# Minibinder mutations against a GNAT family acetyltransferase

The target was a GNAT family acetyltransferase from Pseudoramibacter alactolyticus.

Target sequence: MKGRFEIVEIRMQAGLPPDARTIRQTVFVDEQGFHDEFDALDKTATHLVAYENNQAVGCCRFYRDASGAYHIGRIAVIRTHRGEGFGAQMVMAAEKVLKGRGVPILQLSAQVRVQSFYEKLGYAAKGENYLDEFCEHITMEKTLA

Starting binder sequence: QNENNIITWIFLISPDGRRIDIIIEYDKETGELTIRIYVYENGKLVAKREFDSLEAAAEFLSQ

This is the structural model for those sequences.
Amino acid sequence: MKGRFEIVEIRMQAGLPPDARTIRQTVFVDEQGFHDEFDALDKTATHLVAYENNQAVGCCRFYRDASGAYHIGRIAVIRTHRGEGFGAQMVMAAEKVLKGRGVPILQLSAQVRVQSFYEKLGYAAKGENYLDEFCEHITMEKTLA
Amino acid sequence: QNENNIITWIFLISPDGRRIDIIIEYDKETGELTIRIYVYENGKLVAKREFDSLEAAAEFLSQ
């Protein structure tokens, strides 16, 4: 297989990587003003970090809750790299892993202002909007099986 | 729930509609290596291969 390609690396591992902590601090805390960004789930969740030219540019995590349902969240891309598809690539990478493990449904809580991003990825709204801190959120889900 | 595997995903994306997804999974406990390669043309999967060595995967990609 030959040709010129754009190269993206995504690393996935259990436990919060330092690069993911830095990105979430910058995006969710410093830029967006959320509080209590880091939680106990960070120790057991599976985290993804996207790299371009050895620079960490995006992250997300997924975890299984007490009922057995799977959630993806903390999806962030640094400002300089937004609009280039890194968020979609990380979400789709997580979906492929979970589908391979037989997970039937993946859920997320989206800020309503970016609901269309997840709709383009095949997520559908489930339930009504709700307020989380200062902005509206909506639960969305996608069937993987 | 907690996975001890390290997974590296490499996406080779071409503007002409070709895409190659390379998933390298390494089990830290057993030392097992799995490499899965998915080749897409215009969004359609046209090849899927699995290897247990980097050499074999690289040989496939060089075709």
């Amino acid at each position: 297989m030959k040709g010129r390609f754009e190269i993206v690396e995504i690393r996935m591992q259990a436990g919060l990587p330092p690069d993911a902590r830095t990105i979430r601090q910058t995006v969710f805390v410093d830029e967006q003003g959320f509080h209590d960004e880091f939680d106990a789930l960070d120790k057991t969740a599976t985290h993804l970090v996207a790299y371009e030219n050895n620079q960490a540019v995006g992250c997300c995590r997924f975890y299984r809750d007490a009922s057995g349902a799977y959630h993806i969240g903390r999806i962030a891309v640094i400002r300089t790299h937004r609009g280039e598809g890194f968020g979609a690539q990380m979400v789709m990478a997580a979906e492929k892993v979970l589908k391979g493990r037989g997970v039937p449904i993946l859920q997320l809580s989206a800020q309503v202002r970016v609901q269309s991003f997840y709709e383009k990825l095949g997520y559908a709204a489930k339930g009504e909007n709700y307020l989380d801190e200062f902005c509206e959120h909506i639960t969305m889900e996608k069937t993987l099986a | 729930q907690n996975e001890n595997n390290i997974i590296t995903w490499i996406f080779l994306i071409s503007p002409d509609g070709r895409r190659i997804d390379i998933i390298i999974e390494y089990d830290k406990e057993t030392g097992e290596l799995t490499i899965r390669i998915y080749v897409y043309e215009n969004g359609k999967l046209v090849a899927k291969r699995e290897f247990d060595s980097l050499e074999a995967a690289a040989e496939f990609l060089s075709q």

All structures and binding outcomes here were computed, and none was measured in an experiment.

## F11P

F11, in the binder's first strand, was changed to proline. It had no assignable contacts, because the starting design could not be placed reliably on the target. The mutation was predicted to impair binding and was dropped. The placement stayed uncertain, but proline lacks a backbone NH and generally suits strands poorly, which may have contributed.

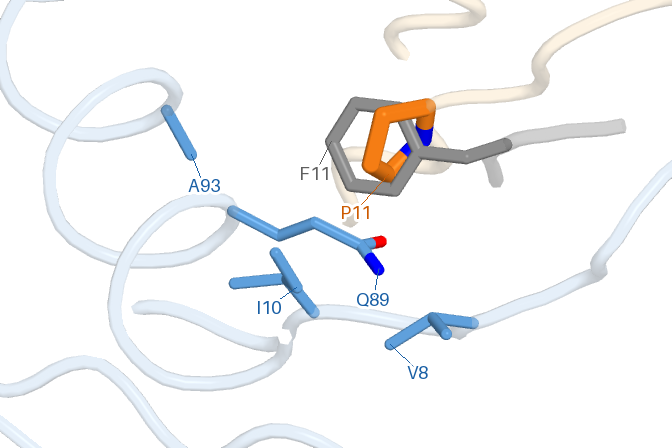
F11P near target V8, I10, Q89 and A93, with the old side chain in gray, the new one in orange and target residues in blue. Dashes in these pictures mark polar contacts in a single prediction; the text goes by what most predictions agree on, which may be fewer bonds.

## W9R

Arginine replaced W9, another first-strand residue whose partners were unknown. This variant was expected to be a weaker binder, so the starting design remained the template. No dependable binding mode emerged to explain the result, though a charged side chain may have been a poor substitute for a large aromatic one.

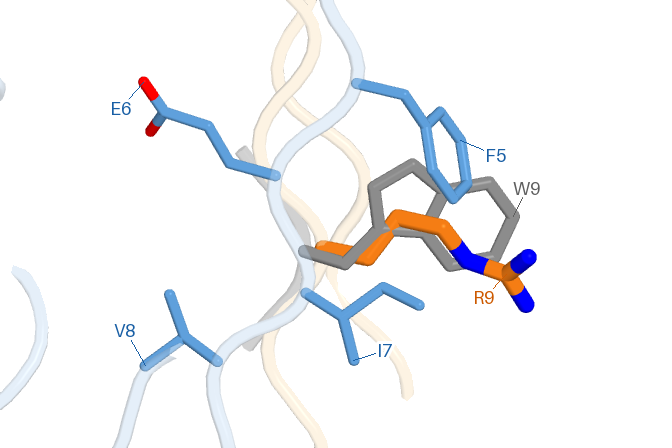
W9R near target F5, E6, I7 and V8, with the old binder overlaid on the new pose.

## E3Y and L12A

This variant combined E3Y in the binder's N-terminal loop with L12A in the first strand, neither position having established contacts. Predicted binding was about the same, and neither mutation was kept. With the placement still unresolved, little could be inferred about either site.

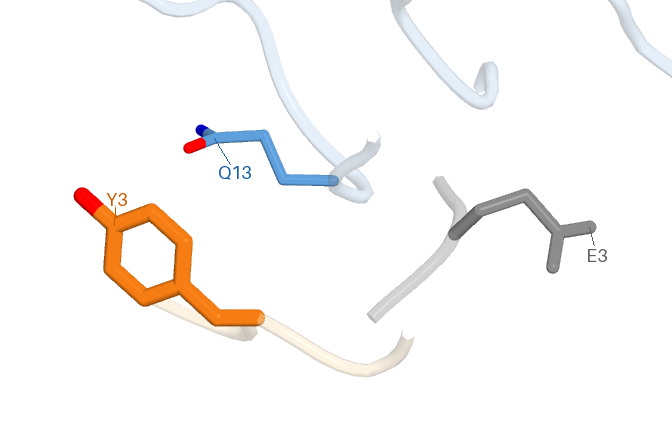
E3Y near target Q13, with the old binder overlaid on the new pose.

## F11I

Binder F11, still without a defined partner, was changed to isoleucine. The mutation was predicted to improve binding, and the variant became the template. The binder now had a credible position, with I11 packing against target V8 and forming a backbone hydrogen bond to it. Beta-branched residues favor strands, so isoleucine probably helped the binder pair with this target strand, which proline would be ill-equipped to do.

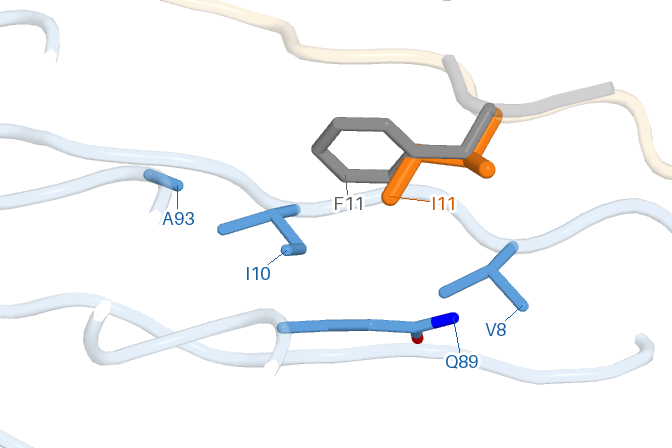
F11I with target V8, I10, Q89 and A93.

## I10L and I13V

Two first-strand isoleucines were mutated together. Binder I10 had only grazed target I7 and V8, while I13 had made a backbone hydrogen bond with target E6. The variant was expected to be a stronger binder, and both mutations entered the template.

L10 packed against target E9 and V13 kept the bond to E6, although binder L12 lost contact with target I7. Better packing at position 10 or less hydrophobic bulk at 13 could have helped, but their effects could not be separated.

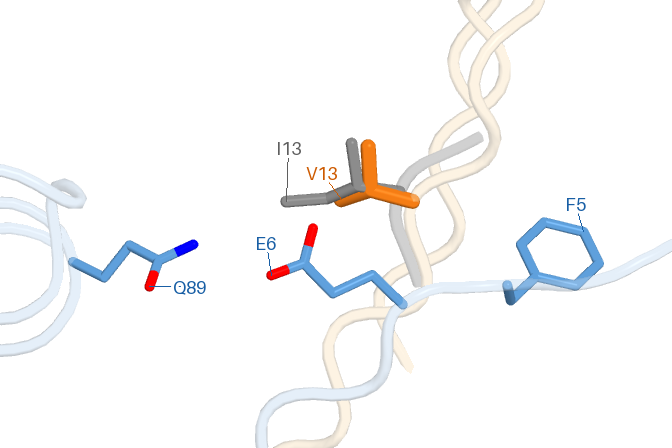
I13V with target F5, E6 and Q89.

## V13R

Binder V13, hydrogen-bonded through its backbone to target E6, was replaced with arginine. Binding was predicted to improve, and R13 was carried forward. The same backbone bond persisted, so the contacts did not explain the gain. A flexible polar side chain may have suited the surroundings of target E6 and Q89 better than a branched hydrophobic one.

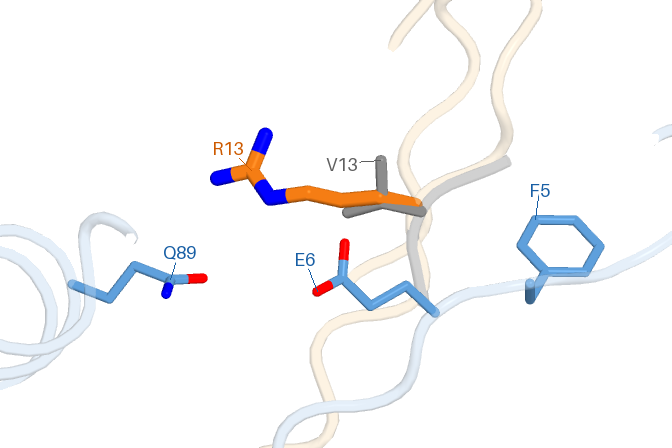
V13R with target F5, E6 and Q89.

## W9F

Phenylalanine replaced binder W9, which had formed a backbone hydrogen bond with target I10 and packed against I10, M12, A93 and K96. The result was expected to be a stronger binder and became the template.

F9 retained the bond and the packing on M12, A93 and K96, but no longer packed on I10. Binder I23 also gained contact with target K96. The smaller ring probably fitted better between the target's strand and helix while preserving the nonpolar character that arginine had lacked.

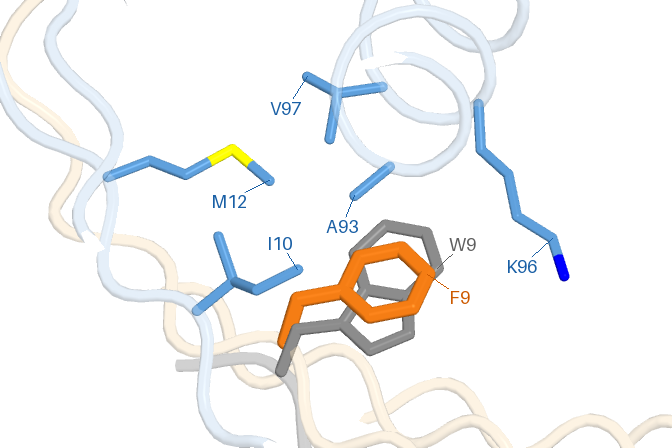
W9F with target I10, M12, A93, K96 and V97.

## E3P

In the binder's N-terminal loop, E3 had only brushed target A14 before being changed to proline. This mutation was predicted to impair binding and was discarded. P3 made no persistent target contact. So faint a lost contact hardly explained the outcome, and proline may instead have restricted the loop unfavorably.

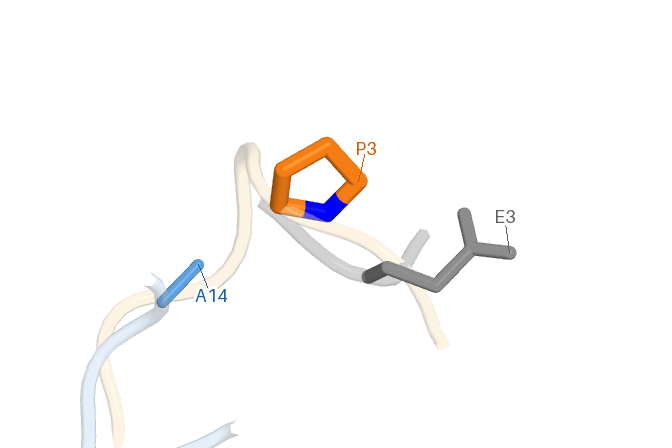
E3P near target A14.

## Y26R

Y26, in the binder's second strand, had no lasting contact with the target and was mutated to arginine. Expected binding was essentially unchanged, and the template kept Y26. Arginine found no partner either, consistent with a position outside the interface.

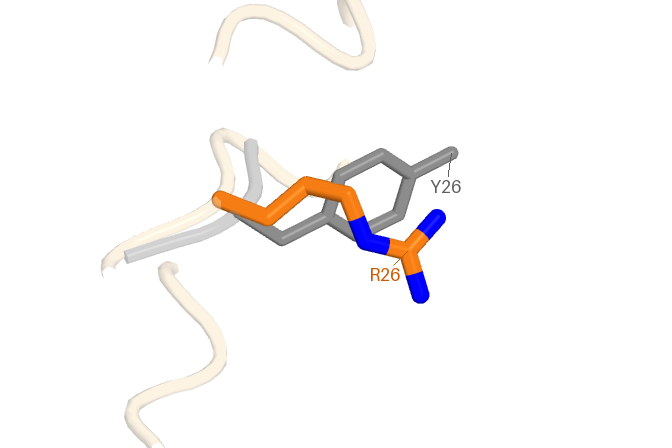
Y26R, with no target residue close enough to be drawn.

## R13I

Isoleucine was restored at binder position 13, where arginine had made the backbone bond to target E6. The variant was expected to be a much weaker binder, so R13 stayed.

I13 preserved that bond, and binder F9 gained packing on target I10, leaving the large drop unexplained by contacts. Together with V13R, the result suggested that branched hydrophobic side chains were poorly suited to this site.

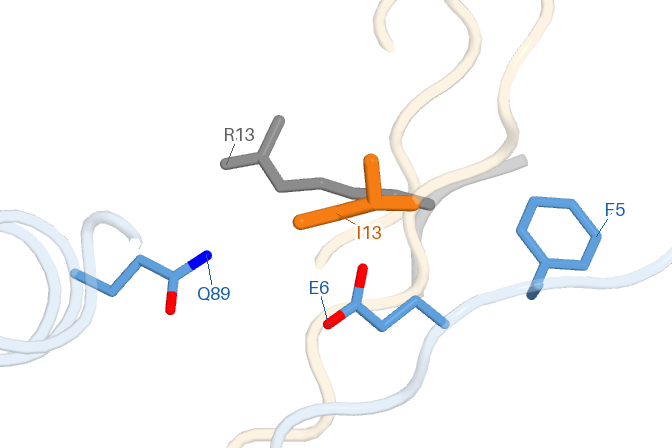
R13I with target F5, E6 and Q89.

## I20M

Binder I20, which packed against target F5 from the second strand, was changed to methionine. The mutation was predicted to have little effect on binding and was not adopted. M20 did not maintain a target contact, while binder F9 picked up target M92. Either the contact between I20 and F5 was dispensable or the new packing offset its loss.

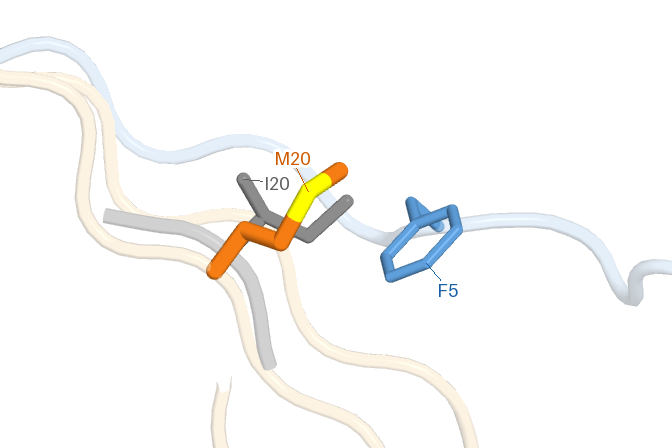
I20M near target F5.

## I23T

Threonine replaced I23, a second-strand binder residue that had packed against target K96. This was predicted to impair binding severely, and the template was unchanged.

T23 barely reached K96. That lysine also lost its packing with binder F9 and its salt bridge with binder D21. Fresh contacts from F9 to target I10 and V97, and from binder L12 to target I7, did not compensate, nor did relief of the like-charge approach between binder R19 and K96. Isoleucine probably supported the lysine's aliphatic stem, holding it in a way that smaller, polar threonine could not.

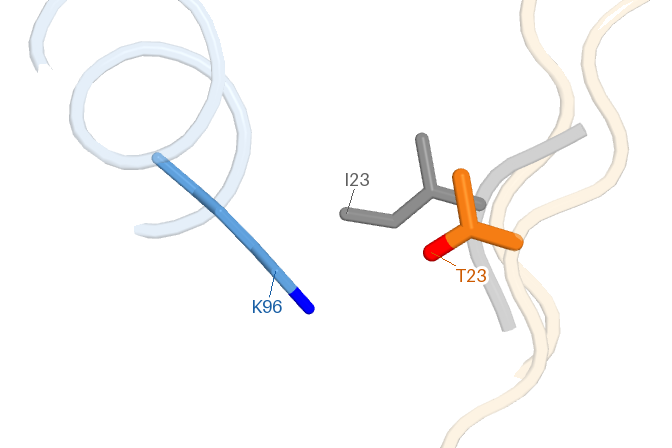
I23T with target K96.

## R13A

Binder R13, backbone-bonded to target E6, was shortened to alanine. The variant was expected to bind about as well as the template, which retained arginine. A13 still made the backbone bond. Arginine's charge and length therefore seemed unnecessary, and its advantage over valine and isoleucine more likely came from avoiding their branched hydrophobic shape.

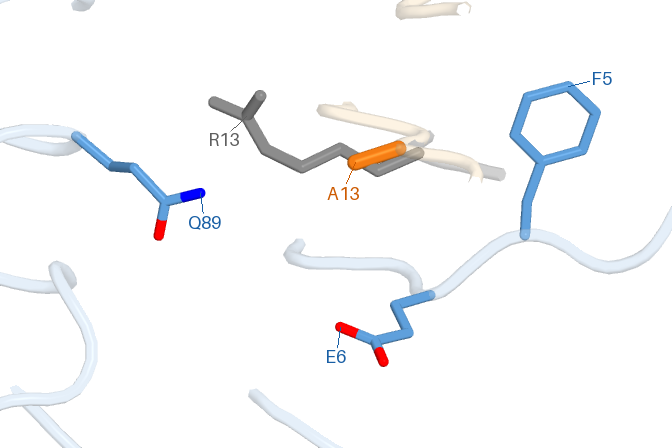
R13A with target F5, E6 and Q89.

## R13L and S62T

This variant paired R13L, at the residue bonded to target E6, with S62T in the binder's helix, where serine had no regular target contact. Together they were predicted to impair binding greatly, and both were dropped.

L13 kept the backbone bond and T62 made no stable contact, so the contacts offered no explanation. Leucine fitted the pattern of branched hydrophobic residues faring poorly at position 13, but an effect of S62T could not be excluded.

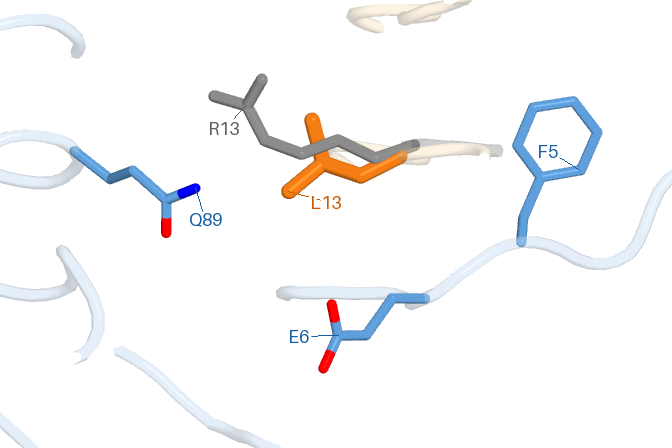
R13L with target F5, E6 and Q89.

## L12F and S14T

Binder L12 and S14, both packed against target F5 from the first strand, were enlarged to phenylalanine and threonine. A much weaker binder was expected from this combination, and it was not kept.

Both new residues touched F5, and F12 also reached target I7. However, binder I20 lost its packing on F5, and binder E25 lost its salt bridge with target R101. The added bulk may have shifted the binder's sheet, though neither mutation could be singled out.

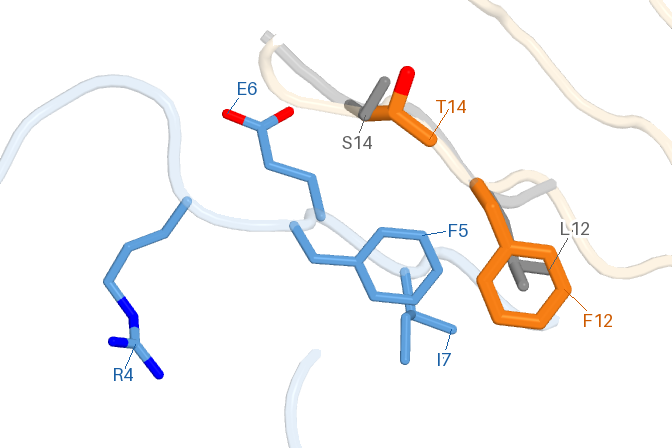
L12F and S14T with target R4, F5, E6 and I7.

## F9Y and I23Y

Tyrosine was introduced at binder positions 9 and 23. F9 had bonded to the backbone of target I10 and packed on M12, A93 and K96, while I23 had packed on K96. The pair was predicted to impair binding sharply, leaving the template as it was.

Y9 kept the backbone bond and packed on I10 and A93, but lost M12 and K96. Y23 still touched K96, binder R19 moved away from that lysine, and binder I20 gained target M1. The salt bridges from binder D21 to target K96 and from binder E25 to target R101 disappeared. A hydroxyl in a nonpolar site or crowding around K96 could have been responsible, but the mutations were not tested separately.

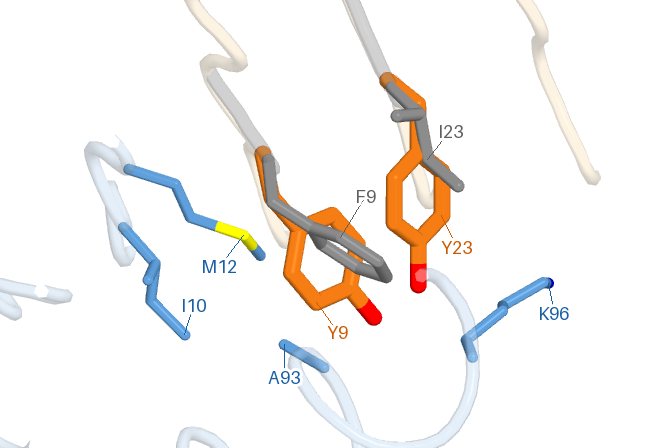
F9Y and I23Y with target I10, M12, A93 and K96.

## Q1S

The binder's N-terminal Q1, in marginal contact with target R101, was changed to serine. This variant was expected to be a stronger binder and became the template. S1 had no consistent target contact, so the interface gave no clear reason for the gain.

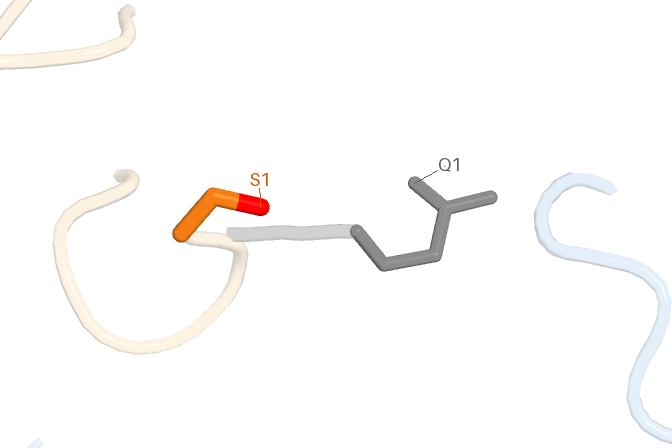
Q1S with the old binder overlaid on the new pose and no target residue close enough to be drawn.

## Final design

The best design carried Q1S, W9F, I10L, F11I and I13R, the last reached by way of valine. It was expected to be a far stronger binder than the starting design, and its interface was predicted with confidence.

Final binder sequence: SNENNIITFLILRSPDGRRIDIIIEYDKETGELTIRIYVYENGKLVAKREFDSLEAAAEFLSQ

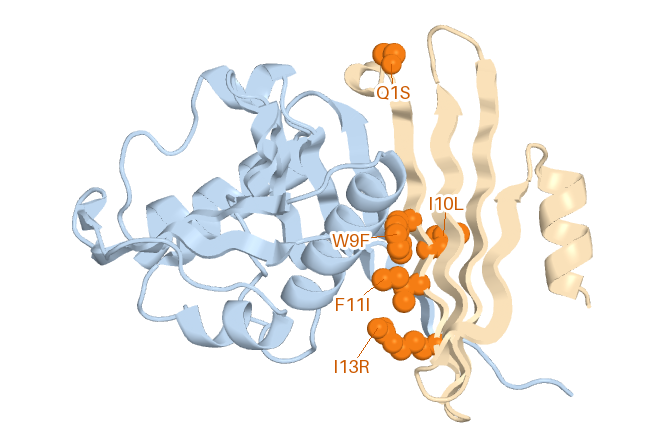
The final complex, with the target in pale blue, the binder in pale orange and side chains that differ from the start as orange spheres.

## What the predictions favored

The predictions favored pairing a binder strand with the target's strand, through backbone hydrogen bonds from binder I7, F9, I11 and R13 to target M12, I10, V8 and E6, respectively. Position 11 did best with strand-forming isoleucine, and position 9 with phenylalanine nestled against target M12, A93 and K96. Position 13 accepted arginine, which hydrogen-bonded to target Q89 in the final model, but alanine served about equally well.

On the target's helix, K96 was surrounded by packing from binder F9, I23 and Y38, a hydrogen bond from Y40 and a salt bridge from D21. A medium-sized hydrophobic side chain appeared important at position 23. Binder E25 supplied an acidic partner for target R101, while L12, S14 and I20 covered target F5.

The predictions argued against proline at binder positions 3 and 11, arginine at 9, threonine at 23 and branched hydrophobic residues at 13. Enlarging positions 12 and 14 together, or placing tyrosine at both 9 and 23, was also strongly disfavored. Each of those combinations broke at least one salt bridge, as did I23T, suggesting that the charge pairs with K96 and R101 were worth preserving.